# Antibody replacements against Brassica dynein light chain

Target, dynein light chain from Brassica: MLEGKAKVEDTDMPVKMQMKALNIASQSLDLFDVSDCQPIAAHIKKEFDERYGSGWQCVVGSNFGCFFTHSKGTFIYFHLGTLNFLIFKGATL

Starting antibody Fv, numbered sequentially along each chain: VH: EVQLVESGGGLVQPGGSLRLSCVASGFTFGRYELNWVRQAPGKGLEWLSYIKVYVDIIYYADSVKGRFTISRDNAKNSMYLQMNSLRAEDTAVYYCVRIERPSLRDPSFQLTESWGQGTLVTVSS VL: DIVMTQSPLSLPVTPGEPASISCRSSQSLRLFGISSLDWYLQKPGQSPQLLIYLASKRASGVPDRFSGSGSGTDFTLKISRVEAEDVGVYYCMQHPFSRTFGQGTRLEIK

Here is the predicted structure of the unmutated complex.
């Protein structure tokens, strides 16, 4: 499935959701310059909120560390080209 | 206008290797990707691989992953497909495709696509 | 993987009449309000050529008798008046990350 500069590093998402994440990220990279990761992250979060309900978070960048708690089945971390993408739904109260 | 010429096709035995080349003439500006698409005789199209050069992404279809490698040489304005462990089902016409994808912020947001004429690869004993 | 299903697979048409080709995806292709679905024509003996991209945008040089519509899972290519030069096999294709063609629709003049 993923090859070369594209790799899913860790996830607990269902396979269909993983493929959606990759497609959403890939389209965002076709639409926006990679020099501004905040618009990319905002659009990915908005698409996930619309598709899967509110509460999604997205981090995009070339180098970052993260520590977080997420709802079951809502986490993916992957590389796509020179960028890393983290998508998750935060744990509820 | 960009023109693409494929070369390197031919007859090869199962388990063999072949390297396809695609040379582009003319220059494009902006964001582009380089692609390989194949069509088995009398069959439909299969998108095999691409390089999105503006974000350094490489993709392979599951049917060829691990056996085929796409690469490019900017100095020669060329793209390559290294095909290893060839099988009878890899028999097809192979097309190179160049797609220019301006960003949404580009005021002339217009996609253009160029296809080569294809090169035949036959894998047969 | 996303499966693309075209209908009909064979479409005989009288010149001057309209034609319509359907394409359905196994999953919604809608991302950011955009459906990443393209249409191609392969004329006899030629390489494929792009007709429609992003469900409804005509590629450069494509006559306005070709139009695309649909969103999500159901897409249609329409030709308002078929001409002899429109003969060939029409393919829909989904993207952006993986790319999958439909099986093709052969349009013929009867």
């Amino acid at each position: 499935m993923l090859e070369g500069k594209a790799k899913v590093e860790d996830t607990d998402m269902p396979v269909k959701m993983q493929m959606k994440a990759l497609n959403i990220a890939s389209q965002s990279l076709d639409l926006f310059d990679v020099s501004d990761c905040q618009p990319i992250a905002a659009h990915i979060k908005k698409e996930f909120d619309e598709r899967y309900g509110s509460g999604w978070q997205c981090v995009v960048g070339s180098n970052f560390g993260c520590f977080f708690t997420h709802s079951k089945g809502t986490f993916i971390y992957f590389h796509l080209g020179t960028l890393n993408f983290l998508i998750f739904k935060g744990a509820t109260l | 206008e960009v023109q693409l010429v494929e070369s390197g096709g031919g007859l090869v035995q199962p388990g063999g290797s072949l390297r396809l080349s695609c040379v582009a003439s003319g220059f494009t500006f902006g964001r582009y990707e380089l692609n390989w698409v194949r069509q088995a005789p009398g069959k439909g199209l299969e998108w095999l691989s691409y390089i999105k050069v503006y974000v350094d992404i490489i993709y392979y279809a599951d049917s060829v992953k691990g056996r085929f490698t796409i690469s490019r040489d900017n100095a020669k304005n060329s793209m390559y497909l290294q095909m290893n462990s060839l099988r009878a089902e890899d028999t097809a016409v192979y097309y190179c495709v160049r797609i220019e994808r301006p960003s949404l912020r580009d005021p002339s947001f217009q996609l253009t696509e160029s296809w080569g004429q294809g090169t035949l690869v036959t894998v047969s004993s | 993987d996303i499966v693309m299903t075209q209908s009909p697979l064979s479409l005989p048409v009288t010149p001057g009449e309209p034609a319509s080709i359907s394409c359905r995806s196994s999953q919604s292709l809608r991302l950011f309000g955009i459906s990443s679905l393209d249409w191609y024509l392969q004329k006899p003996g030629q390489s494929p050529q792009l007709l429609i991209y992003l469900a409804s945008k005509r590629a450069s040089g494509v006559p306005d008798r070709f139009s695309g519509s649909g969103s999500g899972t159901d897409f249609t290519l329409k030709i308002s008046r078929v001409e002899a030069e429109d003969v060939g096999v029409y393919y829909c294709m989904q993207h952006p990350f993986s790319r999958t063609f439909g099986q093709g629709t052969r349009l013929e003049i009867k």

All structures and binding outcomes here are computed predictions, not measurements.

## Round 1: VL S98D

What is your best estimate: does VL S98D strengthen, weaken or preserve binding?

Result: Preserves it, by this estimate. Ser98 in CDR-L3 has no lasting target contact, and aspartate only grazes target Met1. A few contacts form elsewhere without evident benefit, so the starting design remains the parent.

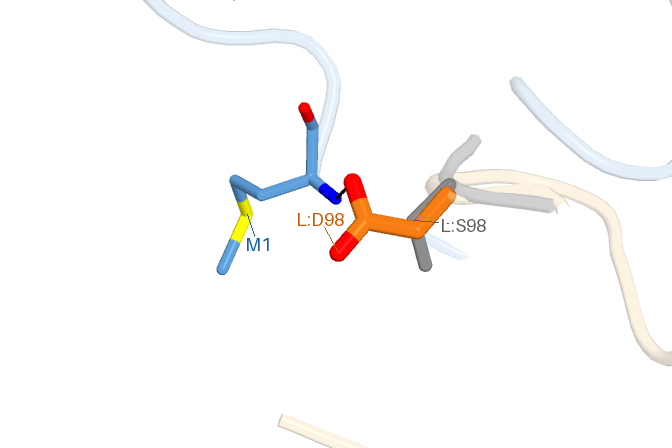
VL S98D near target Met1, with the old binder overlaid on the new pose, the old side chain gray, the new one orange and the target blue. Throughout, dashed lines are the polar contacts of just the one model drawn; some don't hold up in repeat predictions, and the text doesn't count them.

## Round 2: VH D56F

Does VH D56F reduce binding to the target?

Result: Yes, it reduces predicted binding. Asp56 in CDR-H2 lightly brushes target Gly81 and Thr82. With phenylalanine, the complex cannot be modelled reliably, so contacts cannot explain the loss. The parent stays.

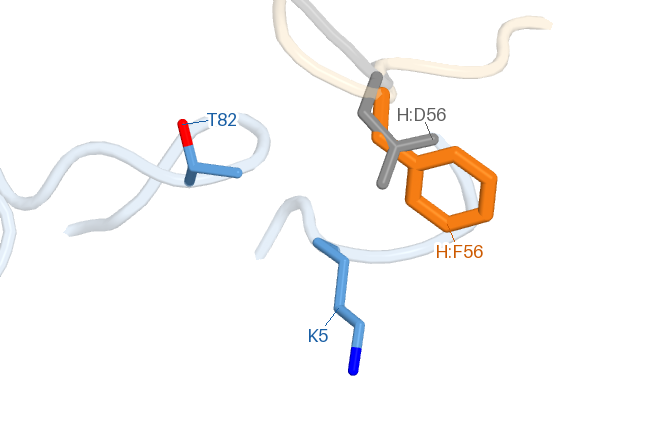
VH D56F with target Lys5 and Thr82.

## Round 3: VH S103K and VL S98F

If the binder carried VH S103K and VL S98F, would binding get stronger?

Result: Yes, it is predicted to get stronger. In CDR-H3, Ser103 hardly reaches target Asp33, whereas the longer, positive lysine forms a salt bridge with it. VL Phe98 lies against target Leu2 and Met19, hydrophobic residues that serine leaves unused.

The binder also shifts: VH Asp56 gains a backbone hydrogen bond with target Lys5, while VH Arg31 loses its bridge to target Asp33. This round cannot divide the credit, and both replacements enter the parent.

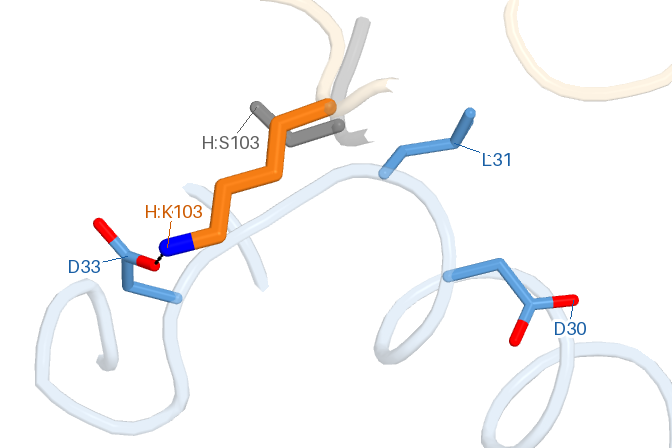
VH S103K with target Asp30, Leu31 and Asp33.

## Round 4: VH Y32T and VL H95T

Would you expect VH Y32T with VL H95T to strengthen, weaken or preserve binding?

Result: The pair strengthens it, by this estimate. Neither tyrosine nor threonine at VH 32 in CDR-H1 holds a target contact, and both residues at VL 95 in CDR-L3 only skim target Gln27. Elsewhere, VH Tyr54 loses packing against target Asp30, but VH Glu33 also stops crowding that like charge. Reduced repulsion may explain the gain. Both threonines are carried forward.

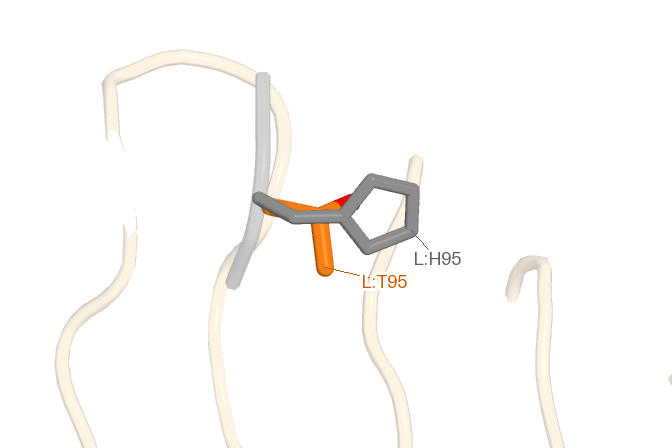
VL H95T, with no target residue near enough to draw.

## Round 5: VL P96E

Does VL P96E reduce binding?

Result: No, it greatly increases predicted binding. Pro96 in CDR-L3 offers a backbone hydrogen bond to target Asn23. Glutamate keeps it, adds another to target Gln27, and forms salt bridges with target Lys20 and Arg51. Placing an acid between these positive helix residues probably drives the gain. Glu96 joins the parent.

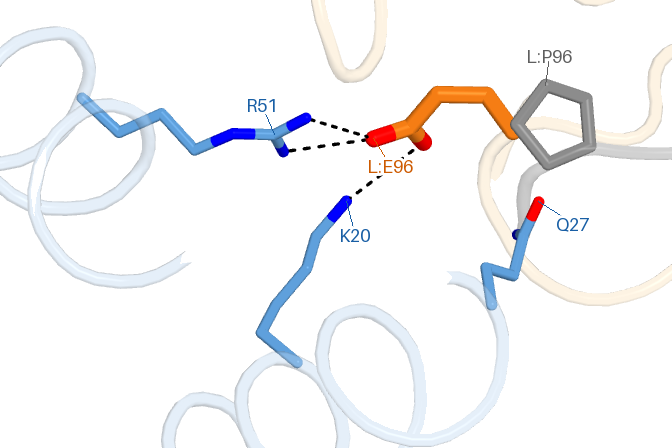
VL P96E with target Lys20, Gln27 and Arg51.

## Round 6: VH L34M and VH L104V

With VH L34M and VH L104V, would binding get stronger?

Result: No, predicted binding stays about the same. VH 34 in CDR-H1 has no stable target contact either way. In CDR-H3, Val104 reproduces leucine's packing against target Leu31 and Phe32 and its backbone bond to the former. The parent is unchanged.

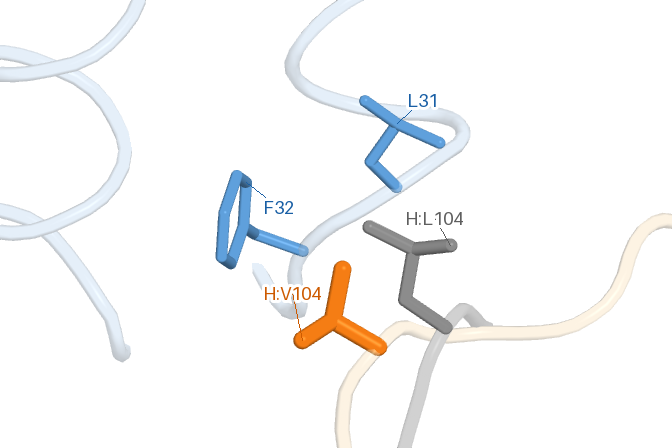
VH L104V with target Leu31 and Phe32.

## Round 7: VH V55L and VH R105H

By your estimate, do VH V55L and VH R105H strengthen, weaken or preserve binding?

Result: They preserve it, as modelled. Leu55 in CDR-H2 rests on target Leu29, as valine does. In CDR-H3, His105 trades arginine's salt bridge with target Asp36 for a glancing contact with target Phe32. Neither replacement is kept.

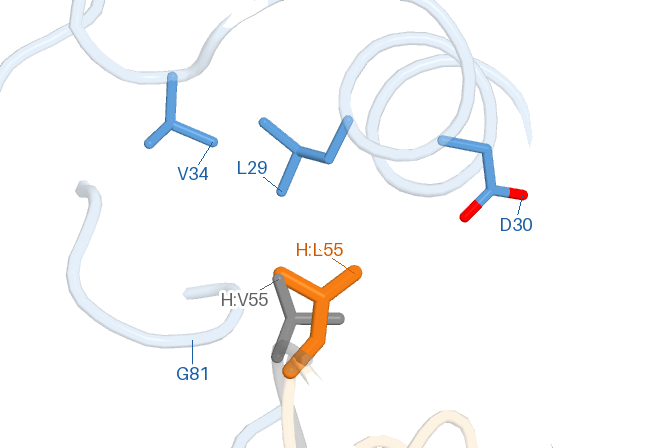
VH V55L with target Leu29, Asp30, Val34 and Gly81.

## Round 8: VL F98S

Does VL F98S reduce binding?

Result: Yes, it sharply reduces predicted binding. Restoring serine in CDR-L3 removes the ring's contact with target Leu2. Nearby VL Glu96 also loses its bridge to target Lys20 and its backbone bond to target Asn23. Phenylalanine thus appears both to cover a hydrophobic patch and to steady the loop, and the parent retains it.

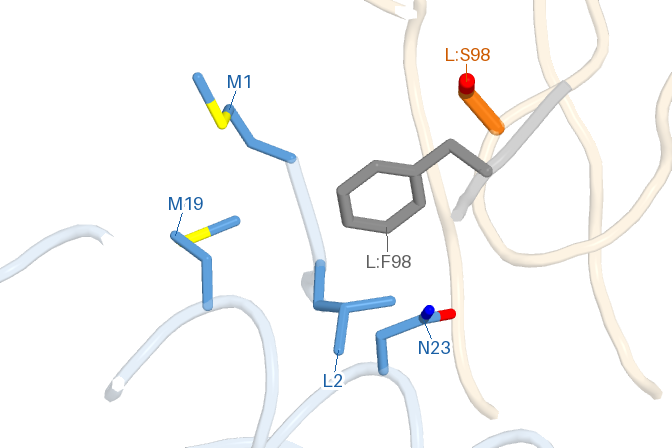
VL F98S with target Met1, Leu2, Met19 and Asn23.

## Round 9: VH L104V

If the binder carried VH L104V alone, would binding get stronger?

Result: No, it is expected to stay about the same. The shorter CDR-H3 side chain still meets target Phe32, but the packing and backbone bond with target Leu31 disappear, apparently at little cost. The parent keeps leucine.

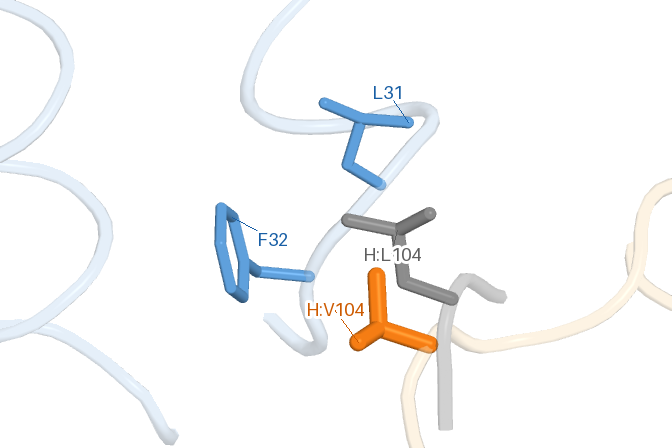
VH L104V beside target Leu31 and Phe32.

## Round 10: VH R105H

What would you estimate for VH R105H alone: stronger, weaker or preserved binding?

Result: Preserved, by this estimate. Arginine's bridge from CDR-H3 to target Asp36 vanishes, and histidine finds no regular partner. Perhaps the bridge is exposed to water, where charge pairs often contribute little. The parent stands.

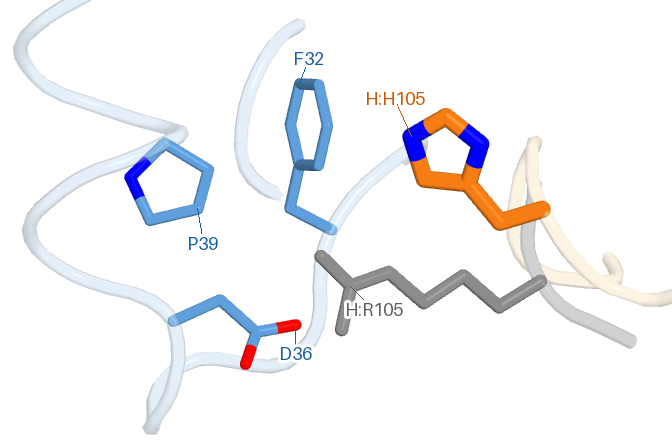
VH R105H with target Phe32, Asp36 and Pro39.

## Round 11: VH R101E and VL F32W

Do VH R101E and VL F32W reduce binding?

Result: Yes, predicted binding falls steeply. Arg101 in CDR-H3 lies against target Asp30, and glutamate loses that contact, plausibly through repulsion. In CDR-L1, Phe32 nestles among target Ile24, Gln27, Ser28, Leu31, His43 and Glu47, with a backbone bond to the last. Tryptophan meets only target Phe32 and His43, suggesting it is too bulky for this groove between helices. Either replacement could be responsible, and both are dropped.

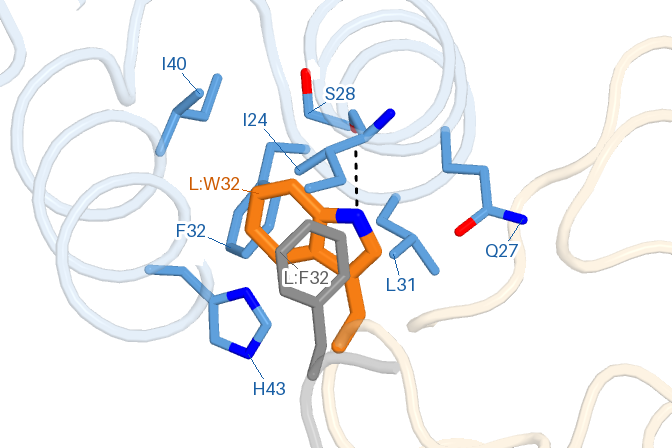
VL F32W with target Ile24, Gln27, Ser28, Leu31, Phe32 and His43.

## Round 12: VH Y54R

Would binding get stronger with VH Y54R?

Result: No, it is predicted to weaken instead. Tyr54 in CDR-H2 presses against target Asp30 and hydrogen-bonds to it, while arginine merely brushes target Val34. A positive charge might seem suited to an aspartate, but fit appears to matter more here. Tyrosine stays.

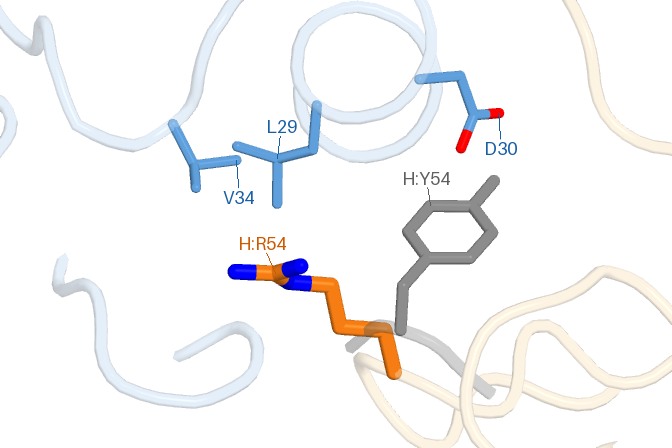
VH Y54R with target Leu29, Asp30 and Val34.

## Round 13: VH F29N and VH R105H

Do you expect VH F29N with VH R105H to strengthen, weaken or preserve binding?

Result: They preserve it, by this estimate. VH 29 in CDR-H1 makes no persistent target contact before or after. His105 in CDR-H3 gives up the salt bridge and only skims target Phe32 and Asp36, again suggesting that the bridge is dispensable. Neither is adopted.

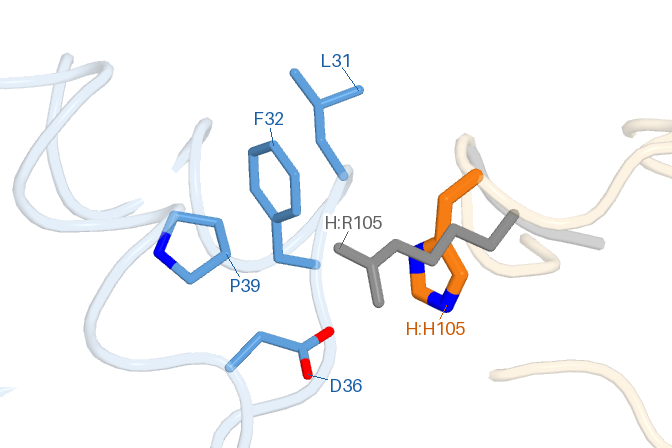
VH R105H with target Leu31, Phe32, Asp36 and Pro39.

## Round 14: VL L31F

Does VL L31F reduce binding?

Result: Yes, it greatly reduces predicted binding. In CDR-L1, phenylalanine keeps leucine's contacts with target Ile24, Gln27 and Glu47, and adds target Leu31 and His43. However, neighbouring VL Phe32 loses target Ile24, Gln27 and Ser28. The new ring seems to gain its contacts by pushing that neighbour out of place. The parent keeps leucine.

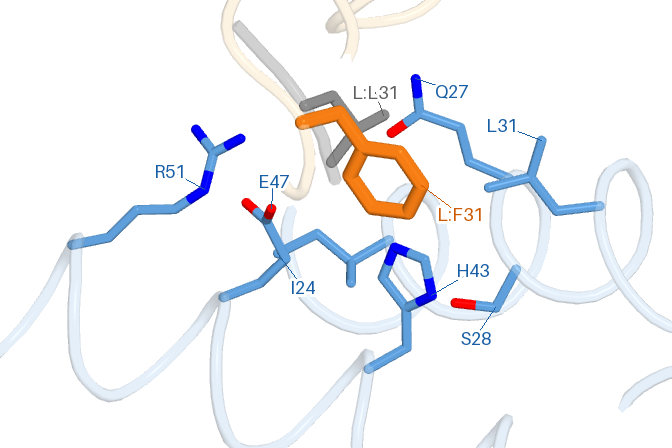
VL L31F with target Ile24, Gln27, Ser28, Leu31, His43 and Glu47.

## Round 15: VH I58L and VH Y59K

If the binder carried VH I58L and VH Y59K, would binding get stronger?

Result: No, modelled binding weakens instead. In CDR-H2, Leu58 keeps isoleucine's packing and backbone bond with target Glu3 but loses target Gly4. Lys59 touches target Leu2, as tyrosine does. Farther away, VH Lys103 loses its bridge to target Asp33, and VH Leu104 its backbone bond to target Leu31. The cost may therefore be partly indirect and cannot be assigned to either replacement. Both are discarded.

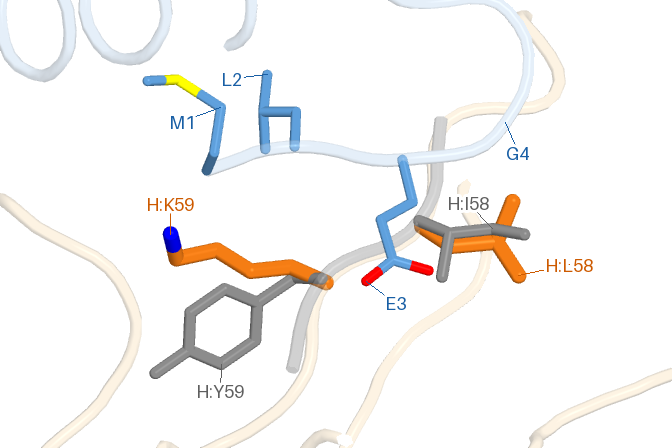
VH I58L and VH Y59K with target Met1, Leu2, Glu3 and Gly4.

## The design with VH Y32T and S103K, and VL H95T, P96E and S98F

The best design is the parent from round 5: VH: EVQLVESGGGLVQPGGSLRLSCVASGFTFGRTELNWVRQAPGKGLEWLSYIKVYVDIIYYADSVKGRFTISRDNAKNSMYLQMNSLRAEDTAVYYCVRIERPKLRDPSFQLTESWGQGTLVTVSS VL: DIVMTQSPLSLPVTPGEPASISCRSSQSLRLFGISSLDWYLQKPGQSPQLLIYLASKRASGVPDRFSGSGSGTDFTLKISRVEAEDVGVYYCMQTEFFRTFGQGTRLEIK

It is predicted to bind far better than the starting design, with a confidently modelled interface.

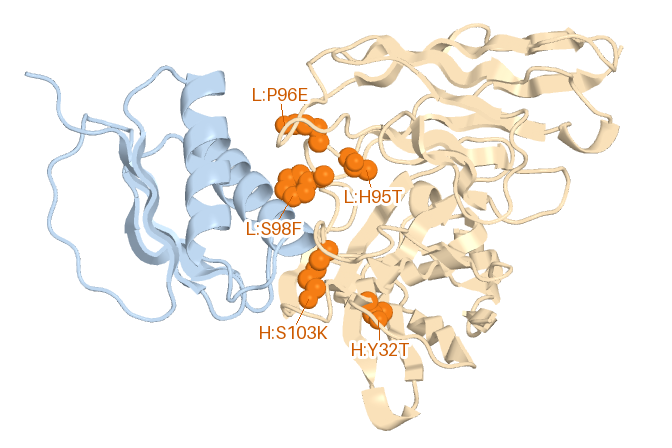
The whole final complex, target pale blue and binder pale orange, with side chains that differ from the start as orange spheres.

So what does this target want? In CDR-L3, the predictions favor glutamate at VL 96, between target Lys20 and Arg51, and a hydrophobic ring at VL 98, against target Leu2. In CDR-L1, they favor Leu31 beside Phe32, a pair that fits between the target's helices.

On VH, they favor Tyr54 hydrogen-bonding to target Asp30, with Lys52 and Arg101 alongside, and Ile58 and Tyr59 along the target's N-terminus. Positive VH Lys103 facing target Asp33 and the threonines at VH 32 and VL 95 also belong to the favored design, although none is tested alone. VH 104 and 105 tolerate the replacements tried.

The predictions argue against serine at VL 98, arginine at VH 54, and phenylalanine at VL 31 or VH 56. They also disfavor combining a larger ring at VL 32 with an acid at VH 101. Overall, they favor added contacts that leave neighbouring anchors seated.